Interviewer: We have a nanobody and its target, an MBL fold metallo-hydrolase from Clostridiaceae.

The target sequence is: MKIEKLVLGGYMENCYVVYDETSLNGFIVDPGDEGKLIENFLDKNKINLQFILLTHGHIDHVGASDFISESFNAPVYISKKDMEYINRGEMVFGTIKEPDYYLNEGDIIDFNGKEIKVIETPGHSAGHVSFLMDNHLFSGDVLFERSIGRFDLPGGDYNTLIETIKNKIIVLPDDTIVYTGHGNITTVGREKNSNPFLR

The starting nanobody is: QVQLVQSGGGLVQAGGSLRLSCAASVRNVTVNAMGWYRQAPGKQRELVADIIGGRYTLYADSGKGRFTISRDNAKNTVYLQMNRLKPEDTAVYYCHASKAYSDAPLAWGQGTQVTVSS

Structure prediction before any mutation:
Amino acid sequence: MKIEKLVLGGYMENCYVVYDETSLNGFIVDPGDEGKLIENFLDKNKINLQFILLTHGHIDHVGASDFISESFNAPVYISKKDMEYINRGEMVFGTIKEPDYYLNEGDIIDFNGKEIKVIETPGHSAGHVSFLMDNHLFSGDVLFERSIGRFDLPGGDYNTLIETIKNKIIVLPDDTIVYTGHGNITTVGREKNSNPFLR
Amino acid sequence: QVQLVQSGGGLVQAGGSLRLSCAASVRNVTVNAMGWYRQAPGKQRELVADIIGGRYTLYADSGKGRFTISRDNAKNTVYLQMNRLKPEDTAVYYCHASKAYSDAPLAWGQGTQVTVSS
């Protein structure tokens, strides 16, 4: 199992490509920009793209979703609430076609016999979700290395974001790896002990 | 860490121009994103413009084509040039700074009143 980080676009957004080296089945989290670069990576590694997971509807996370979905005939998953912000044209939200599936708290997505658990993690956006597979958490823009996501864009809220992190994220095992939407990866244990926003 | 001091603003007739300034004092942290929000009475604070990495700019629709954000890296100062001002632009304007665009702000400026009379 490989997890590859592609840093994309002017926002320096982290796109994650997760694939099994034997079957070459894979999925992608937040193909935010540079669709051609992502396409070339998927083609070069002969990845059989199974689906696209979107943590939230901001432009820097969804910007290549349609391109990749159409190129690889891969279904797109996003929360209904963030899709509503997209449809209204809210500031900093992107544009995507109608998704194939809407995500809800506790949903399970099968990937090669492993379970991807969907966790609703609002606060950065109203419909933000995170994806947990084994000890790998794809947390989008909720928790960062020694920081947290901004909460001042449409649908954002500081108190909600702090409650989300305390009640849903740092309650996970300390060795949970946090694959962030921007910047460096971290762990639950590291941020629980040292994150200045969680004091 | 980061302290932001704003200047500029004031009262102007509709159609006029103002230039806002925000000087940053930075210690032991890298600031890659700076920008401006505004808050009109009875309304939520809204994004006006951001500058990322000193060159990548984002504008809210309300000021697009009329407002220009820029940054003087040597002075660690961000500017908002506001042209063709409308009464609807009346608000308190706040500068902000963060490590990166998607991060929570490290600091906010004290606020600068802009009042545009009809």
């Amino acid at each position: 199992m490989k997890i590859e980080k592609l840093v994309l676009g002017g926002y320096m957004e982290n796109c994650y490509v997760v694939y099994d080296e034997t079957s070459l089945n894979g999925f992608i989290v937040d193909p935010g920009d540079e669709g051609k670069l992502i396409e070339n990576f998927l083609d070069k590694n002969k990845i059989n793209l199974q689906f696209i997971l979107l943590t939230h509807g901001h432009i820097d996370h969804v910007g290549a979703s349609d391109f990749i979905s159409e190129s690889f005939n891969a279904p797109v998953y996003i929360s209904k609430k963030d899709m509503e912000y997209i449809n209204r044209g809210e500031m900093v939200f992107g544009t995507i076609k109608e998704p194939d599936y809407y995500l809800n708290e506790g949903d399970i997505i099968d990937f090669n016999g492993k379970e991807i658990k969907v966790i609703e993690t609002p606060g950065h956006s109203a419909g933000h979700v995170s994806f947990l597979m084994d000890n790998h958490l794809f947390s989008g823009d909720v928790l960062f290395e020694r920081s947290i996501g901004r909460f001042d864009l449409p649908g954002g809220d500081y108190n909600t974001l702090i409650e989300t992190i305390k009640n849903k994220i740092i309650v996970l095992p300390d060795d949970t790896i946090v694959y962030t939407g921007h910047g460096n990866i971290t762990t639950v244990g590291r941020e629980k002990n040292s994150n200045p926003f969680l004091r | 860490q980061v302290q932001l001091v704003q200047s500029g603003g004031g009262l102007v007739q509709a159609g006029g121009s103002l230039r806002l300034s925000c000087a940053a004092s930075v210690r032991n942290v890298t600031v890659n994103a700076m920008g401006w929000y505004r808050q009109a009475p009875g309304k939520q604070r809204e994004l006006v413009a951001d500058i990322i990495g000193g060159r990548y700019t984002l504008y809210a629709d309300s000021g697009k084509g009329r407002f220009t954000i820029s940054r003087d890296n040597a002075k660690n100062t961000v500017y908002l040039q506001m042209n063709r001002l409308k009464p609807e632009d009346t608000a308190v304007y706040y500068c902000h700074a963060s490590k990166a665009y998607s991060d929570a702000p490290l600091a906010w400026g004290q606020g600068t009143q802009v009042t545009v009379s009809s």

How does it sit?

Designer: The structures and outcomes here all come from a predictive model, with no binding measured. Numbering runs sequentially along each chain, without an antibody scheme.

The binder lies against the target's loops. In CDR3, Y101 meets target Y11, S102 reaches target D141 and H182, and D103 touches target F144 and S147. The backbones of S102 and A104 hydrogen-bond with those of target R150 and I148. In CDR2, D50 pairs with target R150, I52 and Y56 lean on target Y11, and L58 on target V92. Framework Y37 and L47 meet target D152 and M91, respectively.

Interviewer: What does Y101D do to the binder?

Designer: Y101 rests against target Y11, and its backbone hydrogen-bonds to target R150. Predicted binding is reduced, and no reliable pose emerges. A short, charged side chain probably cannot replace the ring's nonpolar contact.

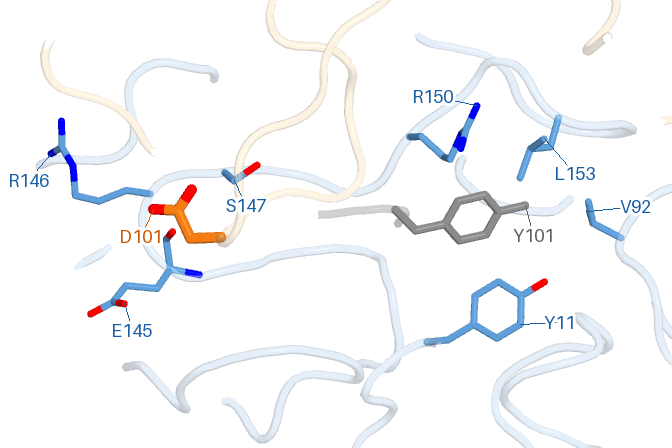
Y101D, overlaid on the earlier pose near target Y11 and R150, with the old side chain gray, the new one orange and target residues blue. Only one of the repeated predictions is pictured each time, with dashes for its possible hydrogen bonds; only those that persist from model to model count as bonds in the text.

Interviewer: And Y56G with S102T?

Designer: Y56 touches target Y11, while S102 hydrogen-bonds to target D141 and H182. Computed binding goes down sharply, and the model cannot place the binder with confidence. Losing the ring or adding threonine's branch could be responsible; the pair doesn't separate them.

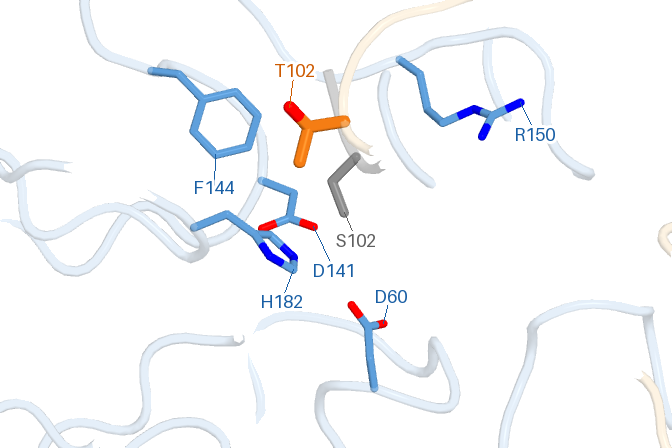
S102T with target D141, F144 and H182.

Interviewer: What about D50K?

Designer: D50 forms a salt bridge with target R150. The edit is predicted to be very harmful, leaving no dependable pose. Lysine presumably repels the arginine that aspartate attracts.

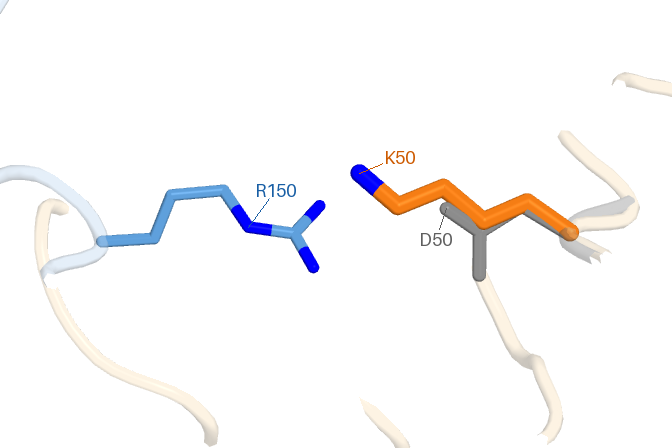
D50K, overlaid on the earlier pose beside target R150.

Interviewer: How does Y101P fare alongside D103S?

Designer: Y101 lies against target Y11, and D103 touches target F144 and hydrogen-bonds to S147. Predicted binding is essentially unchanged, so the starting design remains the running best. Proline still meets Y11 and serine F144, but their hydrogen bonds to R150 and S147 are missing. A new salt bridge from binder K99 to target E145 may compensate.

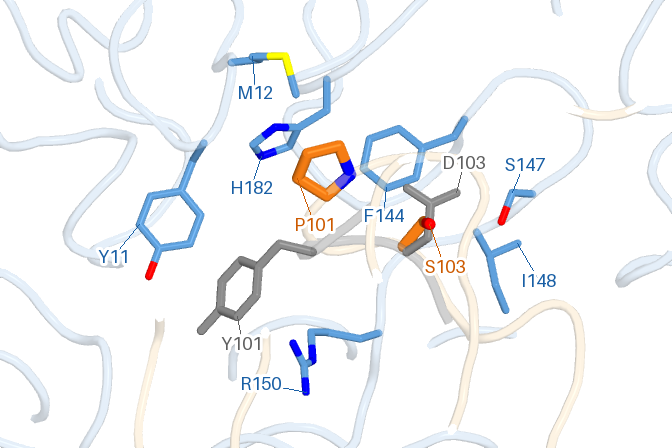
Y101P and D103S with target Y11, F144 and S147.

Interviewer: What happens with A100F?

Designer: A100, in CDR3, has no lasting contact with the target. The edit is predicted to be helpful, and this design becomes the running best. The ring settles against target M12, H182 and G183, while binder Y101 gains contact with target V92 and R150. Phenylalanine likely covers surface that alanine is too small to reach.

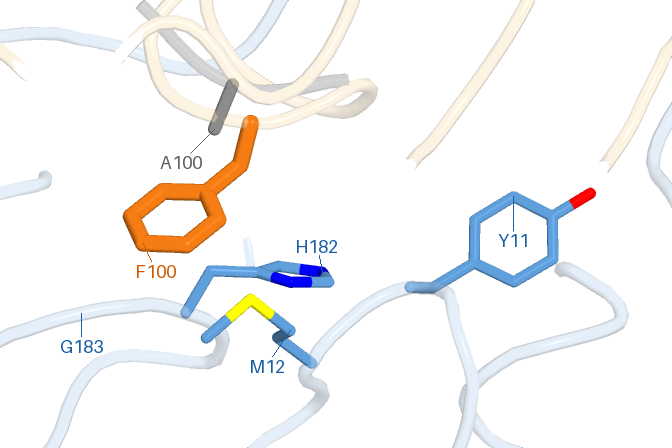
A100F with target M12, H182 and G183.

Interviewer: And S102Y on that design?

Designer: S102 hydrogen-bonds to target D141 and H182. Predicted binding is weaker. Tyrosine touches F144 and H182 and keeps the backbone bond to R150, but makes neither side-chain bond. Binder F100 also loses target M12 and H182, suggesting that the neighboring rings crowd each other.

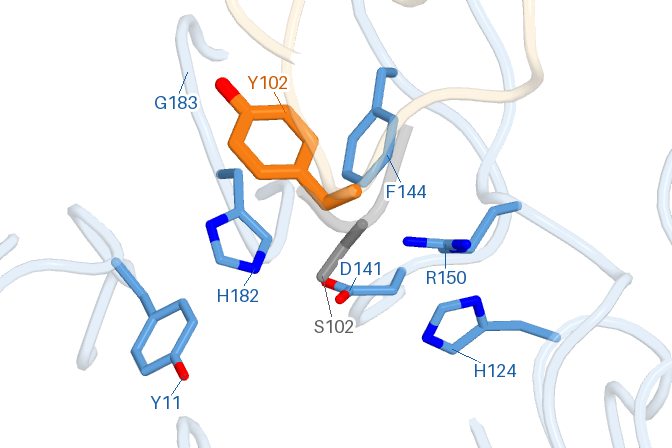
S102Y with target D141, F144 and H182.

Interviewer: What about Y101P by itself?

Designer: In the running best, Y101 touches target Y11, V92 and R150. This design is far inferior by the score. Proline keeps Y11 and a backbone bond to R150 but no longer nestles against V92 or R150. Tyrosine may matter more with F100 beside it, though the earlier proline design also differs in carrying D103S.

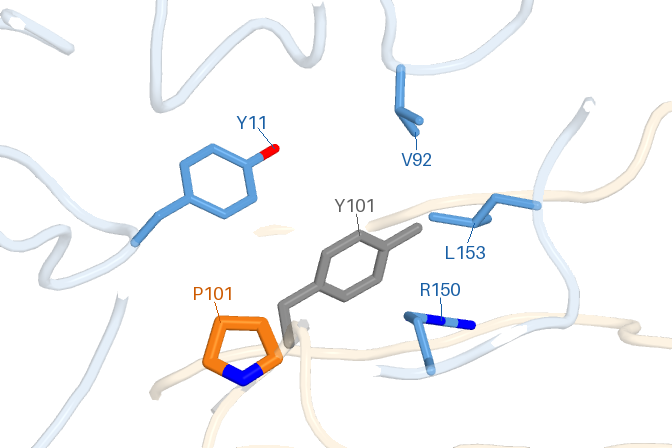
Y101P with target Y11, V92 and R150.

Interviewer: What does D103E do?

Designer: D103 sits against target F144 and hydrogen-bonds to S147. Computed binding goes up, so E103 joins F100 in the running best. Glutamate keeps the same partners, and the gains appear elsewhere: binder N32 reaches target M12 and the G10 backbone, and Y101 touches target L153. Perhaps the extra length lets the loop settle more comfortably.

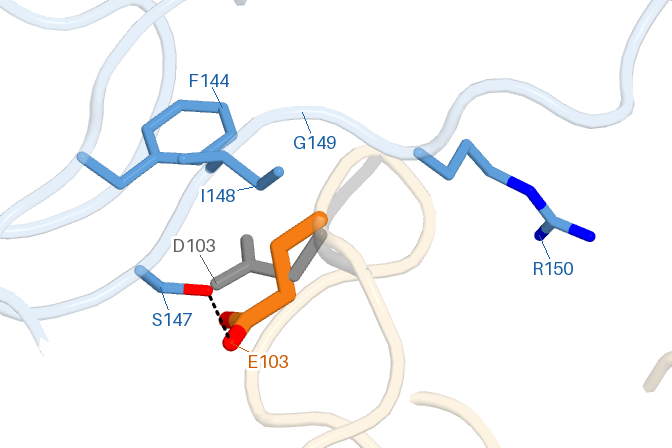
D103E with target F144 and S147.

Interviewer: And the reversal F100A?

Designer: F100 covers target M12, H182 and G183. Predicted binding is reduced. Alanine holds none of these, N32 loses its contacts with target G10 and M12, and Y101 loses target V92. The ring seems to support its neighbors as well as making contacts itself, and it stays.

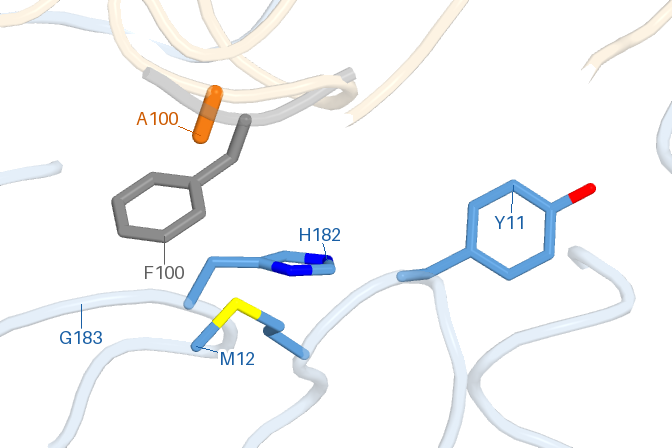
F100A with target M12, H182 and G183.

Interviewer: How about E103R?

Designer: E103 engages target F144 and S147. The edit is predicted to be harmful. The binder adopts a different pose, with arginine against target R150 and F151 and salt-bridged to D152. That new pairing apparently doesn't repay the loss of the earlier arrangement.

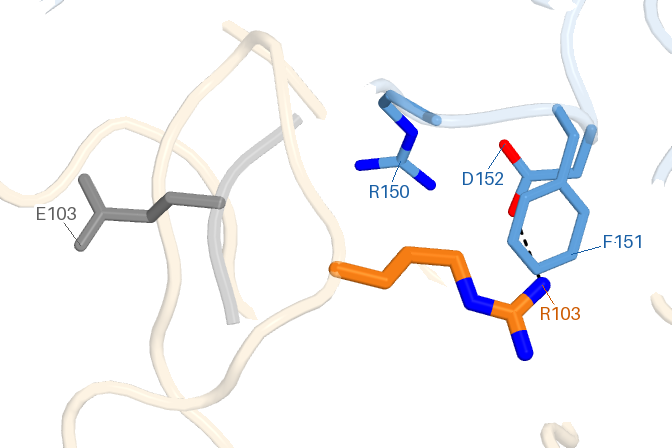
E103R near target R150, F151 and D152, with the old binder overlaid on the new pose.

Interviewer: What comes of D50E with S102Q?

Designer: D50 pairs with target R150, and S102 now hydrogen-bonds to target D60, D141 and H182. Together the edits are predicted to be harmless, with no clear gain, and neither is kept. Glutamate preserves the salt bridge, and glutamine hydrogen-bonds to target H58, D60 and H124. This polar pocket seems to accept a longer side chain that can still bond with it, at least alongside E50.

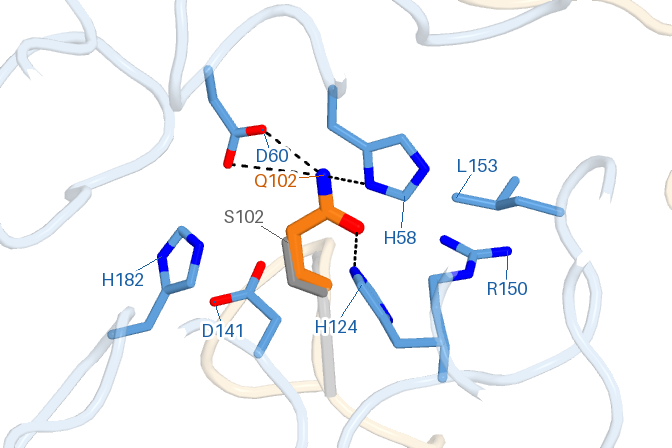
S102Q with target H58, D60 and H124.

Interviewer: And Y101P with E103 in place?

Designer: Here Y101 touches target Y11, V92, R150 and L153. Computed binding goes down. Proline meets only Y11 and M12, and the backbone bond to R150 disappears. It is probably too compact for the surface tyrosine spans in this design.

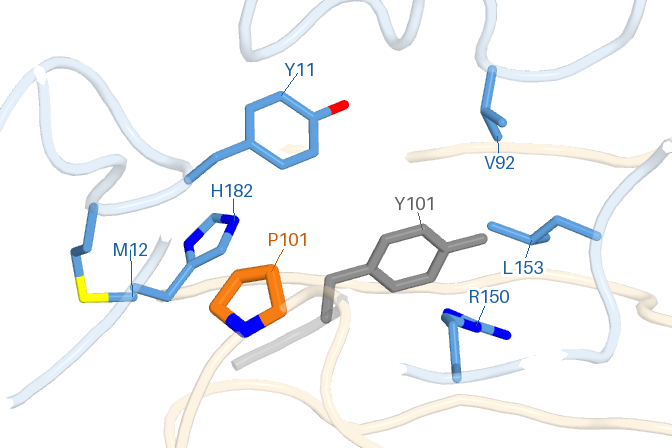
Y101P with target Y11, M12, V92 and L153.

Interviewer: What about E103V?

Designer: E103 lies on target F144 and hydrogen-bonds to S147. Predicted binding is much weaker. The pose shifts, valine moves against target I148 and F197, and binder S102 loses its hydrogen bond to target H182. A branched, nonpolar residue may draw the loop out of position.

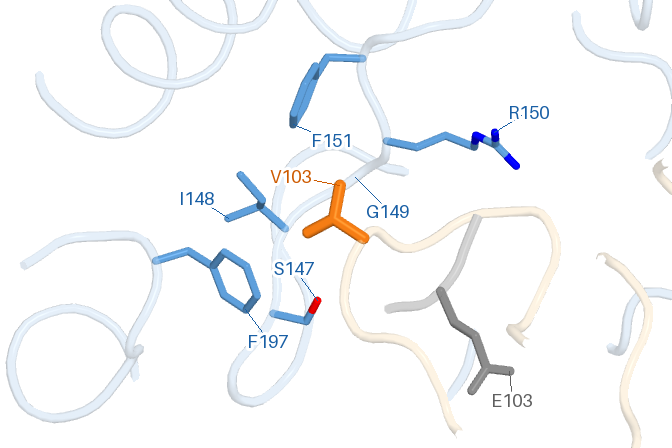
E103V near target I148 and F197, with the old binder overlaid on the new pose.

Interviewer: What do F100H and L106H do together?

Designer: F100 rests on target M12, H182 and G183, while L106, also in CDR3, has no consistent partner. Predicted binding is improved, and both edits enter the running best. H100 lies against target F144 and H182, and H106 just grazes target F197. Binder Y101 gives up some contact with target R150 and L153 but gains a hydrogen bond to D60. A smaller, polar ring may suit the pocket's edge, but neither edit can be credited alone.

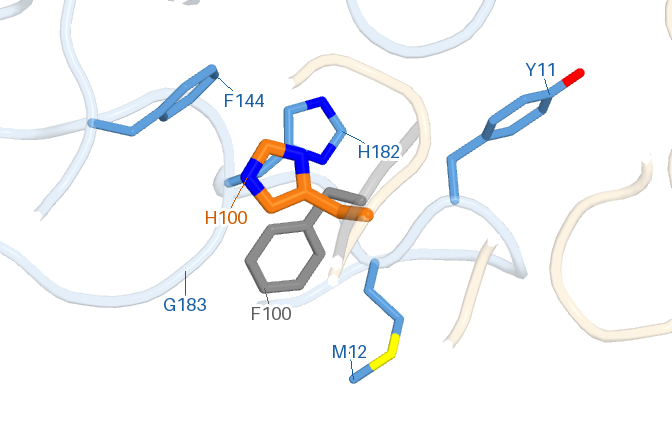
F100H with target M12, F144 and H182.

Interviewer: And S102M?

Designer: In this design, S102 hydrogen-bonds to target H124 and D141. Computed binding goes down steeply. Methionine touches target H124, R150, L153 and H182 without replacing those bonds, and binder D50 ends up near the like-charged target D152. Filling this polar pocket with a greasy chain likely leaves its polar groups unsatisfied.

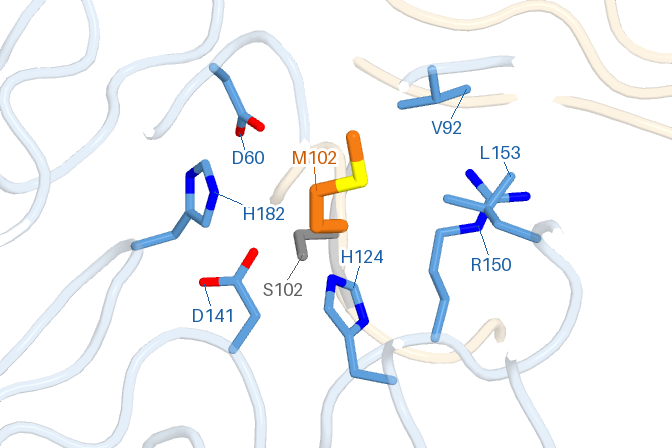
S102M with target H124, D141, L153 and H182.

Interviewer: How about S102G with E103S?

Designer: S102 bonds to target H124 and D141, and E103 to target S147. The pair is predicted to be very harmful. Glycine keeps only the backbone bond to R150, serine only the F144 contact, and binder Y101 loses its bond to target D60. The missing hydrogen bonds are a plausible cause. Serine at 103 also appears in an earlier neutral pair, which casts suspicion on glycine without isolating it.

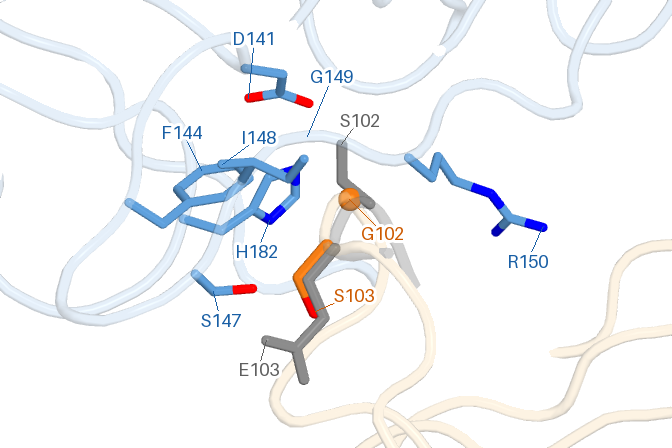
S102G and E103S with target D141, F144 and S147.

Interviewer: What about D50Q with L58I?

Designer: D50 salt-bridges to target R150, and L58 touches target M91 and V92. Predicted binding is about unchanged, so the running best stands. Glutamine hydrogen-bonds to R150, and isoleucine keeps both nonpolar partners. A neutral hydrogen bond may therefore be enough at position 50.

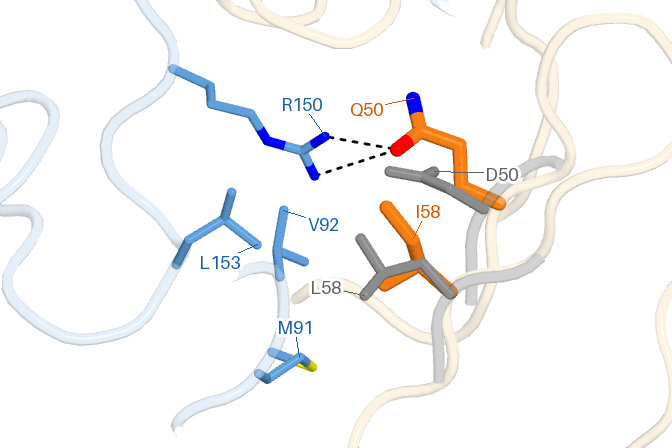
D50Q and L58I with target R150, M91 and V92.

Interviewer: And Y101F with S102V?

Designer: Y101 touches target Y11, V92 and H182 and hydrogen-bonds to D60; S102 bonds to target H124 and D141. The design is markedly inferior by the score. Both backbone bonds to R150 survive, but the side-chain bonds vanish, and binder I52 and Y56 lose target Y11. Removing the hydroxyls probably loosens the hold on the pocket, though their separate shares are unknown.

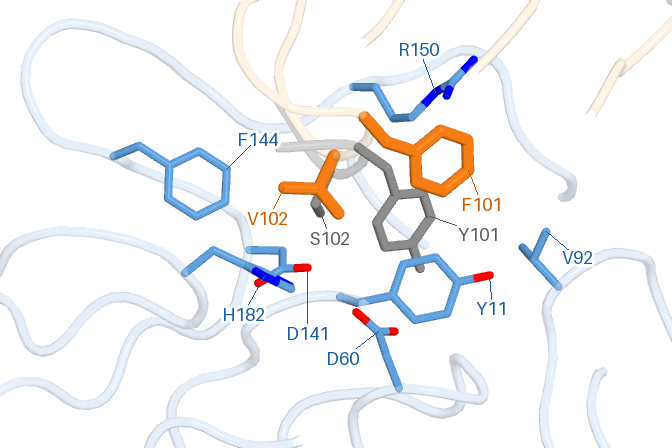
Y101F and S102V with target Y11, D60 and D141.

Interviewer: Which design is best overall?

Designer: The one carrying A100H, D103E and L106H relative to the start. Its predicted binding is much stronger than the starting design's, and its modelled interface is moderately confident.

Its sequence is: QVQLVQSGGGLVQAGGSLRLSCAASVRNVTVNAMGWYRQAPGKQRELVADIIGGRYTLYADSGKGRFTISRDNAKNTVYLQMNRLKPEDTAVYYCHASKHYSEAPHAWGQGTQVTVSS

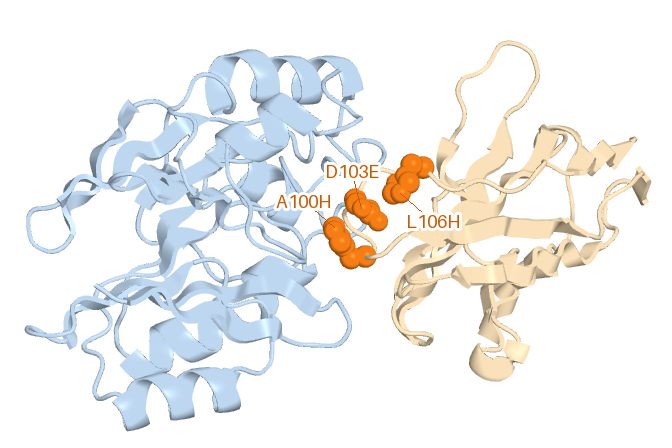
The whole final complex, with the target pale blue, the binder pale orange and side chains that differ from the start as orange spheres.

Interviewer: So what does this target want from a binder?

Designer: The predictions favor a CDR3 that hydrogen-bonds along the target backbone at I148 and R150 while reaching into the polar pocket around D60, H124, D141 and H182.

At binder position 100 they favor a ring against target H182: phenylalanine beats alanine, and histidine does better still when accompanied by H106. At 101 they favor tyrosine, spanning target Y11 and V92 and able to bond to D60. Position 102 appears to need a hydrogen-bonding side chain that fits the pocket, with serine retained and glutamine tolerated alongside E50. At 103, glutamate does best against target F144 and S147.

Outside CDR3, they favor an acid or amide at 50, facing target R150, and accommodate leucine or isoleucine at 58, against target M91 and V92. I52 and Y56 remain against target Y11, Y37 against D152, and A104 against F151 and F197, though no design isolates their contributions.

The predictions argue against lysine at 50, aspartate at 101, and proline there once F100 is present. They also disfavor arginine or valine at 103, and bulky aromatic or nonpolar side chains at 102.